Nanobody design against a DUF2007 domain-containing protein

A tyrosine on a strand of the target, a DUF2007 domain-containing protein from unclassified Euryarchaeota, offers a binder both a flat aromatic ring and a hydroxyl group for hydrogen bonding. Around it lie hydrophobic side chains and loops bearing polar and charged groups. All structures and binding outcomes described here are computed predictions, and none has been measured in an experiment.

Target sequence: MTYYLLKPCRTATAFISTLKKARRFPLEEAAVTLKSSGFGITDLKVMLVVAGDPELTFYESGKILVKTDDEAAAKSAIDRVYGALGLSPPVEATAAA

Starting nanobody sequence: QWQLVESGGGLVQAGGSLRLSCTASGFTVSDYINAWYRQTAGNEREWVAFIDPFDIIDYAKSVKGRFTISRDNAKNTVYLQMNSLKPEDTAVYYCATIEYSPERGSYKTYWGQGTPVTVSS

In silico complex, binder last:
Amino acid sequence: MTYYLLKPCRTATAFISTLKKARRFPLEEAAVTLKSSGFGITDLKVMLVVAGDPELTFYESGKILVKTDDEAAAKSAIDRVYGALGLSPPVEATAAA
Amino acid sequence: QWQLVESGGGLVQAGGSLRLSCTASGFTVSDYINAWYRQTAGNEREWVAFIDPFDIIDYAKSVKGRFTISRDNAKNTVYLQMNSLKPEDTAVYYCATIEYSPERGSYKTYWGQGTPVTVSS
């Protein structure tokens, strides 16, 4: 069972994750938490850019955009960011089919 | 030279609607983060809404459900549709474009001149 939905972006090479339960993350607090977990953060005020390969963008709604064409890499990066924010992701069962 | 020009502000009665426009020149709006801010006298500018190059959109809590940001790439224009207006929405509205540089990890914000909106009761 997953707590977020992952979809490819229709307009670019990227994936977008959306939390299944609506939640808001004040970005100033999220930036502090992510920096303390070792992420490089550029705070654009309306969103956070999370440095890395792949690069992520974190939104106050809890959405994450990941700039990659590699779905497995996207899931791994997303899980690390959500985990650092204290979300308890169930390990996604085999995603085959 | 990058320029942003707002229009569409004015006087409207509470419960009414206005559509603000922000037309850009010197760059393509869909390549950057576009946002609306507003400011009342004696206060800092308050974020209202954004749309980014990936069509991710979000709103400040005070306007969610009433305001809609959109973009017309053919006209190089960003819109803010404001419905169910309240006197508390009275402010000068600014459009902004945020240019993020991943190489430097830094950003620059470009501002329009502002368009005043007055909502009377």

Residues are numbered sequentially along each chain, without an antibody numbering scheme. The tyrosine is target Tyr59, and the nanobody meets it with Phe50, Asp52 and Ile56 of CDR2, the second of its binding loops. Each design below makes one substitution in the nanobody of the best design so far and is compared with that design.

Phe54Tyr, in CDR2, ranks better and is carried forward. The ring keeps its contacts with target Cys9, Ala12, Leu65 and Lys67, and the residue now also forms a hydrogen bond to Lys67. The added hydroxyl probably helps by supplying a polar partner while preserving the ring's fit.

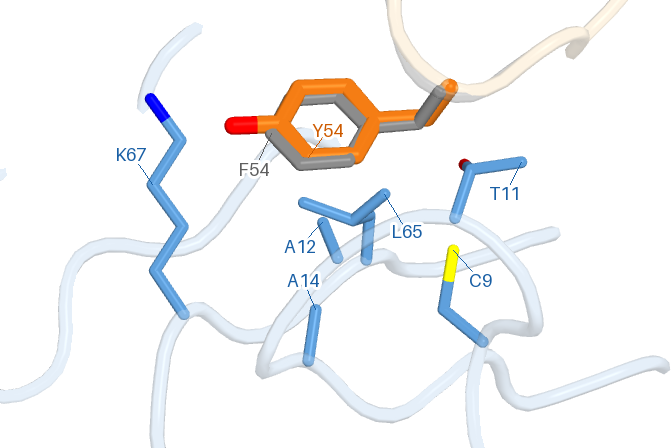
Phe54Tyr is shown with the old side chain in gray, the new one in orange, and target residues including Cys9, Ala12, Leu65 and Lys67 in blue. Only one of the repeated predictions is pictured each time, with dashes for its possible hydrogen bonds; only those that persist from model to model count as bonds in the text.

With Asp52Phe, predicted binding is far weaker. The aspartate's hydrogen bond to target Tyr59 gives way to nonpolar contacts with target Val46, Met47 and Tyr59. Although new contacts form elsewhere, nanobody Trp47 loses target Val46, and nanobody Phe50 loses target Met47 and Tyr59. The bulky ring seems to displace its own neighbors.

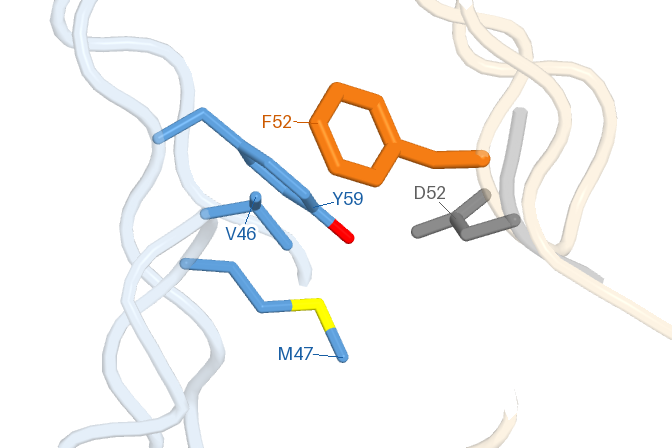
Asp52Phe is shown with target Val46, Met47 and Tyr59.

Asp31Tyr, in CDR1, ranks far worse. Neither side chain has a consistent contact with the target, so the contacts do not explain the drop.

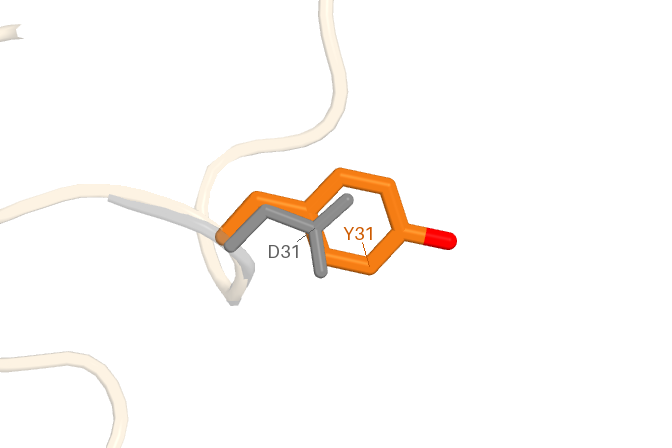
Asp31Tyr is shown, with no target residue near enough to draw.

Asp52Glu makes the modelled interaction much weaker. Glutamate keeps the negative charge, but it rests against target Met47 and does not form the hydrogen bond to target Tyr59. One extra methylene apparently carries the carboxylate out of position.

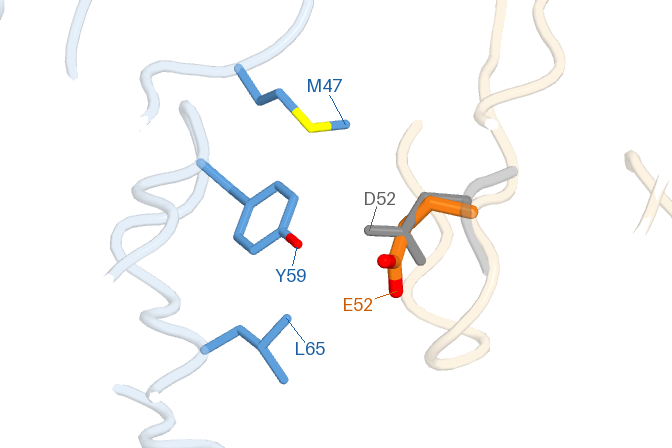
Asp52Glu is shown beside target Met47, Tyr59 and Leu65.

Asp58Glu, in CDR2, strengthens predicted binding and joins Tyr54 in the best design so far. The aspartate forms a salt bridge with target Arg24, whereas the glutamate lies against target Tyr59 and hydrogen-bonds to both the backbone and the side chain of target Ser61. Its longer reach seems to gain enough to outweigh losing both the salt bridge and a backbone hydrogen bond from nanobody Gly105 to target Thr42. The same small lengthening thus has opposite effects at positions 52 and 58.

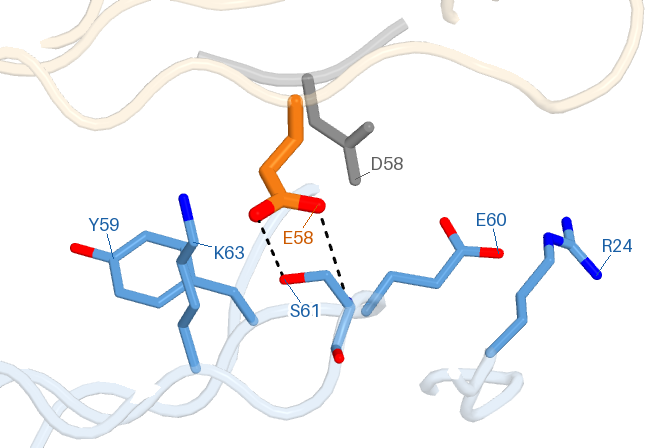
Asp58Glu is shown among target Arg24, Tyr59, Glu60, Ser61 and Lys63.

The design with Ile56Arg ranks far worse. In the best design so far, isoleucine touches target Ile16, Tyr59 and Leu65. Arginine loses Leu65, and nanobody Glu58 loses its bond to the backbone of target Ser61. A long, charged side chain is probably ill suited to this hydrophobic strand surface.

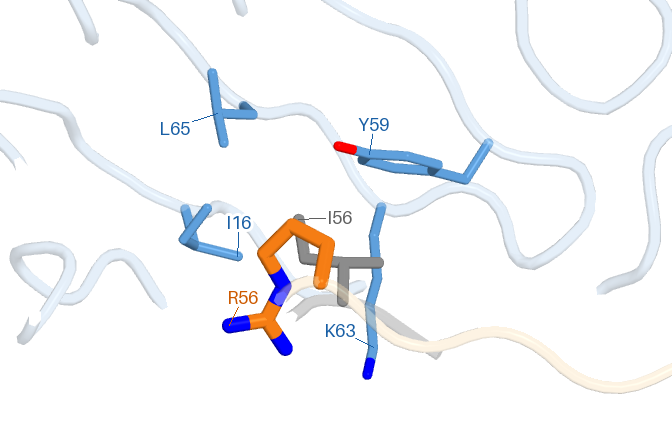
Ile56Arg is shown with target Ile16, Tyr59, Lys63 and Leu65.

Asp31Phe ranks better and is kept alongside Tyr54 and Glu58. This CDR1 position still makes no lasting contact with the target. Elsewhere, the backbone of the nanobody's own Tyr59 gains a hydrogen bond to target Arg24, and nanobody Lys64 comes close to that same positively charged residue. An indirect effect on loop shape or docking is possible, but the contacts do not explain why phenylalanine and tyrosine fare so differently. The tyrosine design also lacks Glu58, so the two are not a clean comparison.

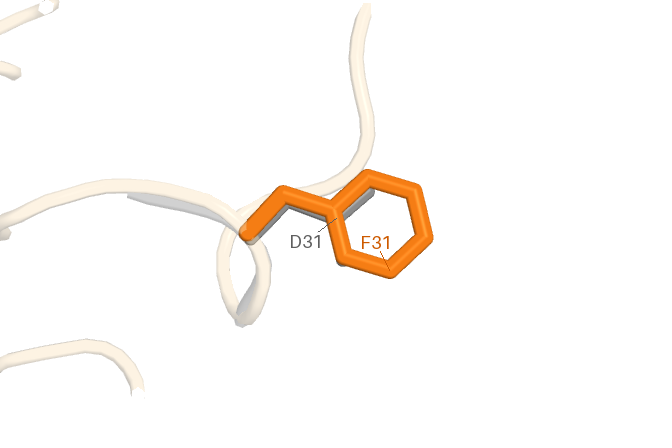
Asp31Phe is shown, with no target residue within drawing range.

With Tyr100Gln, in CDR3, the modelled interaction gets weaker. Tyrosine spreads across target Thr42, Leu44 and Val49, while glutamine reaches only Leu44. A narrow, flexible amide side chain likely cannot cover this largely nonpolar patch as a ring does.

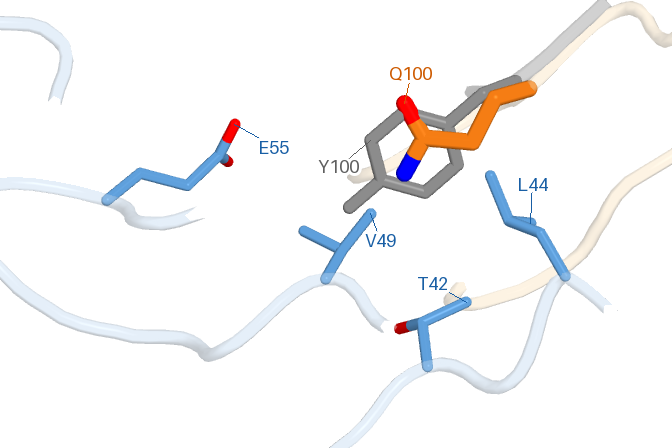
Tyr100Gln is shown with target Thr42, Leu44, Val49 and Glu55.

Gly105Asn, also in CDR3, leaves predicted binding about the same and is not kept. Both residues merely graze target Thr42, so the added side chain appears to find little to engage.

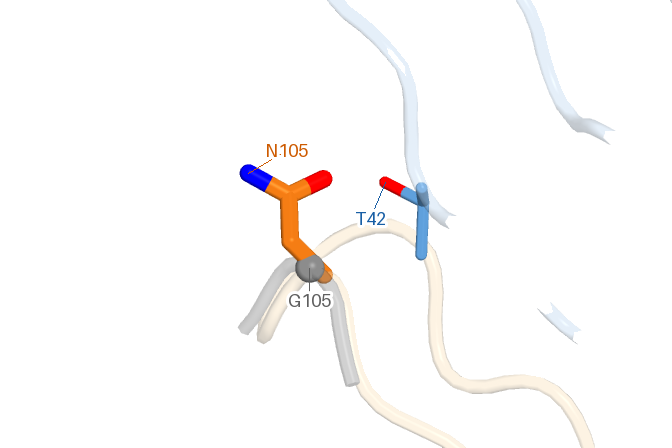
Gly105Asn is shown next to target Thr42.

Tyr100Asp ranks far worse. Like glutamine, aspartate retains target Leu44 and gives up Thr42 and Val49. The larger penalty may come from its charge, which is costly to shield from water and could be repelled by nearby target Glu55.

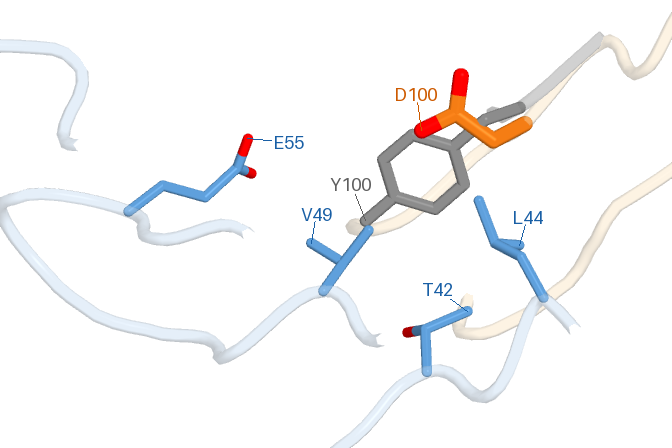
Tyr100Asp is shown beside target Thr42, Leu44, Val49 and Glu55.

For Glu58Ile, predicted binding is far weaker. The nanobody can no longer be placed reliably on the target, so its new contacts are unknown. An isoleucine side chain cannot make glutamate's hydrogen bonds to target Ser61, which is a plausible cause.

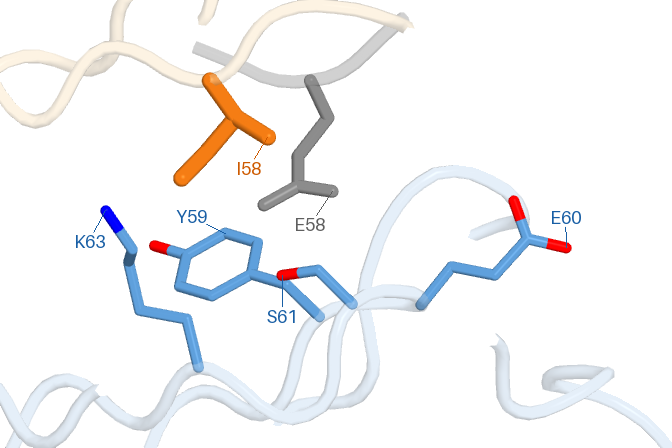
Glu58Ile is shown with target Tyr59, Glu60, Ser61 and Lys63.

Asp52Asn greatly weakens the modelled interaction. Asparagine is nearly the same size as aspartate and still hydrogen-bonds to target Tyr59. Farther away, nanobody Tyr59 loses its backbone bond to target Arg24, nanobody Lys64 moves away from that arginine, and nanobody Tyr100 loses target Thr42. A neutral amide may be a poorer partner for the target's hydroxyl than a carboxylate is. Taken with the glutamate result, this suggests that position 52 needs both the charge and the short reach.

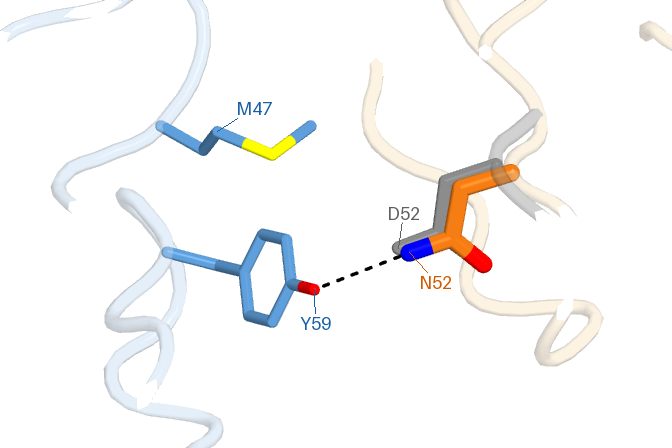
Asp52Asn is shown with target Met47 and Tyr59.

The Tyr54Ala design ranks worse. Alanine still touches target Leu65, but the contacts with target Cys9, Ala12 and Lys67 go with the ring, including the hydrogen bond. A new backbone hydrogen bond to target Thr11 and a contact between nanobody Ile98 and target Val46 apparently do not make up the loss.

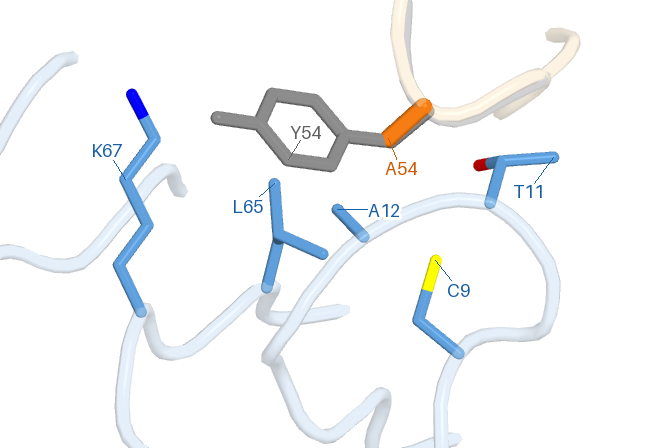
Tyr54Ala is shown among target Cys9, Thr11, Ala12, Leu65 and Lys67.

Phe50Leu ranks about the same, and phenylalanine stays. Leucine holds on to target Val46 and Met47 but loses target Tyr59, against which nanobody Asp52 now settles. Hydrophobic bulk seems sufficient here, even without an aromatic ring.

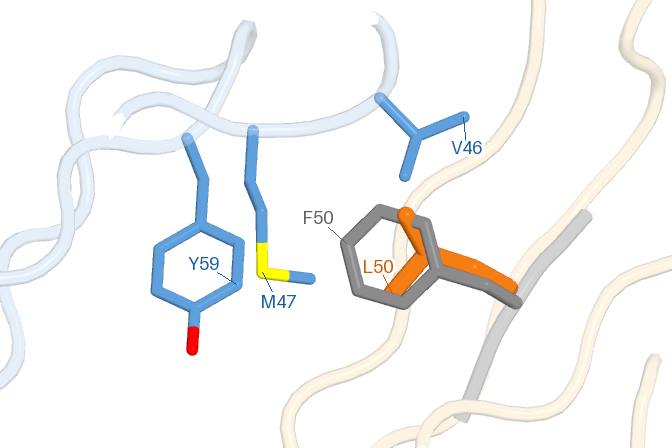
Phe50Leu is shown with target Val46, Met47 and Tyr59.

Tyr107Arg, in CDR3, weakens predicted binding. Either residue leans on target Leu44, and the only other change is that nanobody Lys64 moves away from the like charge of target Arg24. The contacts offer no clear explanation, though a ring may cover a leucine better than a flexible, charged chain does.

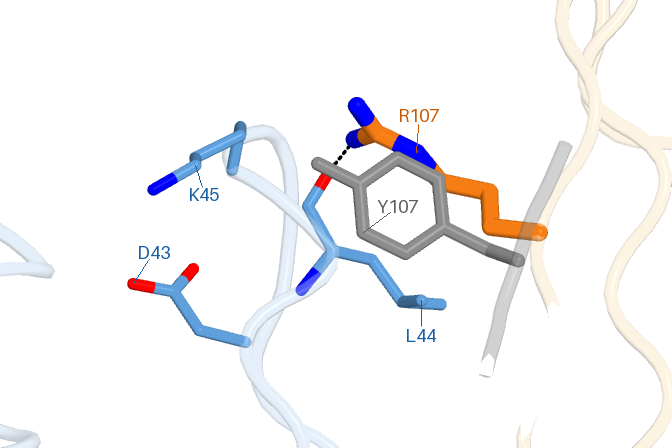
Tyr107Arg is shown beside target Asp43, Leu44 and Lys45.

With Tyr54Glu, the modelled interaction gets far weaker. Glutamate touches target Cys9 and Leu65 but loses Ala12 and Lys67, forming no salt bridge with the lysine despite their opposite charges. Since alanine costs less, placing a charge against these nonpolar residues probably adds to the cost of removing the ring.

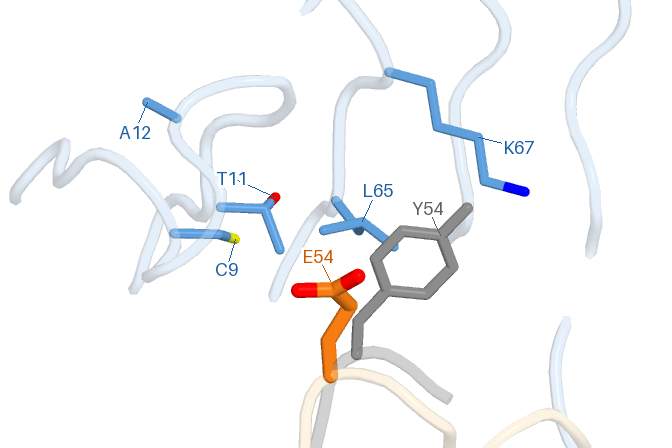
Tyr54Glu is shown with target Cys9, Thr11, Ala12, Leu65 and Lys67.

Asp52Tyr ranks far worse. The predicted docking is too uncertain for contacts to be read. As with phenylalanine, the substitution removes the carboxylate that bonds to target Tyr59, and the large ring may crowd its neighbors.

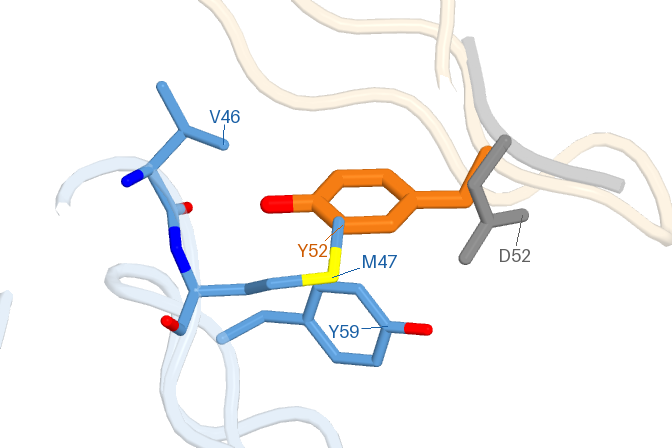
Asp52Tyr is laid onto the earlier design's pose, with target Val46, Met47 and Tyr59.

Ile56Lys makes predicted binding much weaker. No dependable arrangement of the complex emerges, so the fate of isoleucine's contacts with target Ile16, Tyr59 and Leu65 is unclear. Together with the arginine result, this suggests that a long, positive side chain fits poorly on this hydrophobic patch near target Lys63.

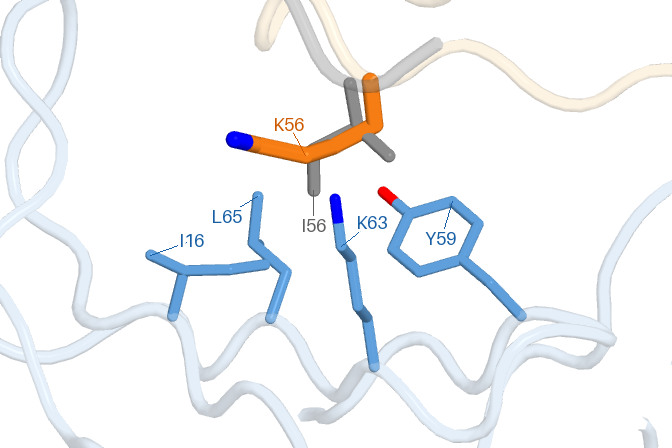
Ile56Lys is shown beside target Ile16, Tyr59, Lys63 and Leu65.

Ser106Thr, in CDR3, leaves the ranking essentially unchanged and is not carried forward. Serine only brushes target Thr42, and threonine has no persistent contact, as might be expected at the edge of an interface.

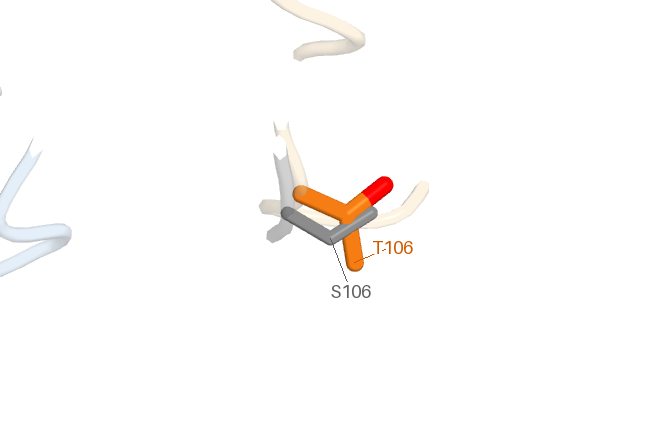
Ser106Thr is shown, with no target residue close enough to include.

The best design overall carries Asp31Phe, Phe54Tyr and Asp58Glu. It ranks far better than the starting nanobody, and its interface is predicted with confidence.

Final nanobody sequence: QWQLVESGGGLVQAGGSLRLSCTASGFTVSFYINAWYRQTAGNEREWVAFIDPYDIIEYAKSVKGRFTISRDNAKNTVYLQMNSLKPEDTAVYYCATIEYSPERGSYKTYWGQGTPVTVSS

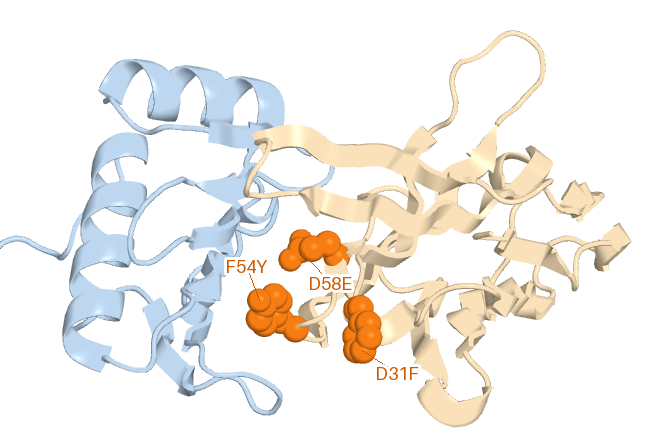
The whole final complex is shown with the target in pale blue, the nanobody in pale orange, and the side chains that differ from the start as orange spheres.

The predictions favor a binder whose CDR2 fits closely around target Tyr59 and its neighbors. At nanobody position 52 they favor aspartate, with the longer, neutral and aromatic replacements all ranking far worse. Position 54 does best with tyrosine, which covers target Cys9, Ala12 and Leu65 while bonding to Lys67. Position 56 suits hydrophobic isoleucine, and position 58 suits glutamate, which can reach target Ser61.

On the target's hydrophobic stretch from Leu44 to Val49, the predictions favor keeping nanobody Tyr100 and Tyr107, with either phenylalanine or leucine at position 50. Nanobody Ile33 and Trp47 also touch this stretch but are untested. Positions 105 and 106 tolerate the modest changes tried, and phenylalanine is preferred at position 31 for reasons the contacts leave open. For stronger predicted binding, avoid replacing Asp52, removing the hydrogen-bonding group at position 58, trimming the rings at 54 and 100, or putting charged side chains at 54, 56, 100 or 107, where the nanobody meets largely nonpolar target surface.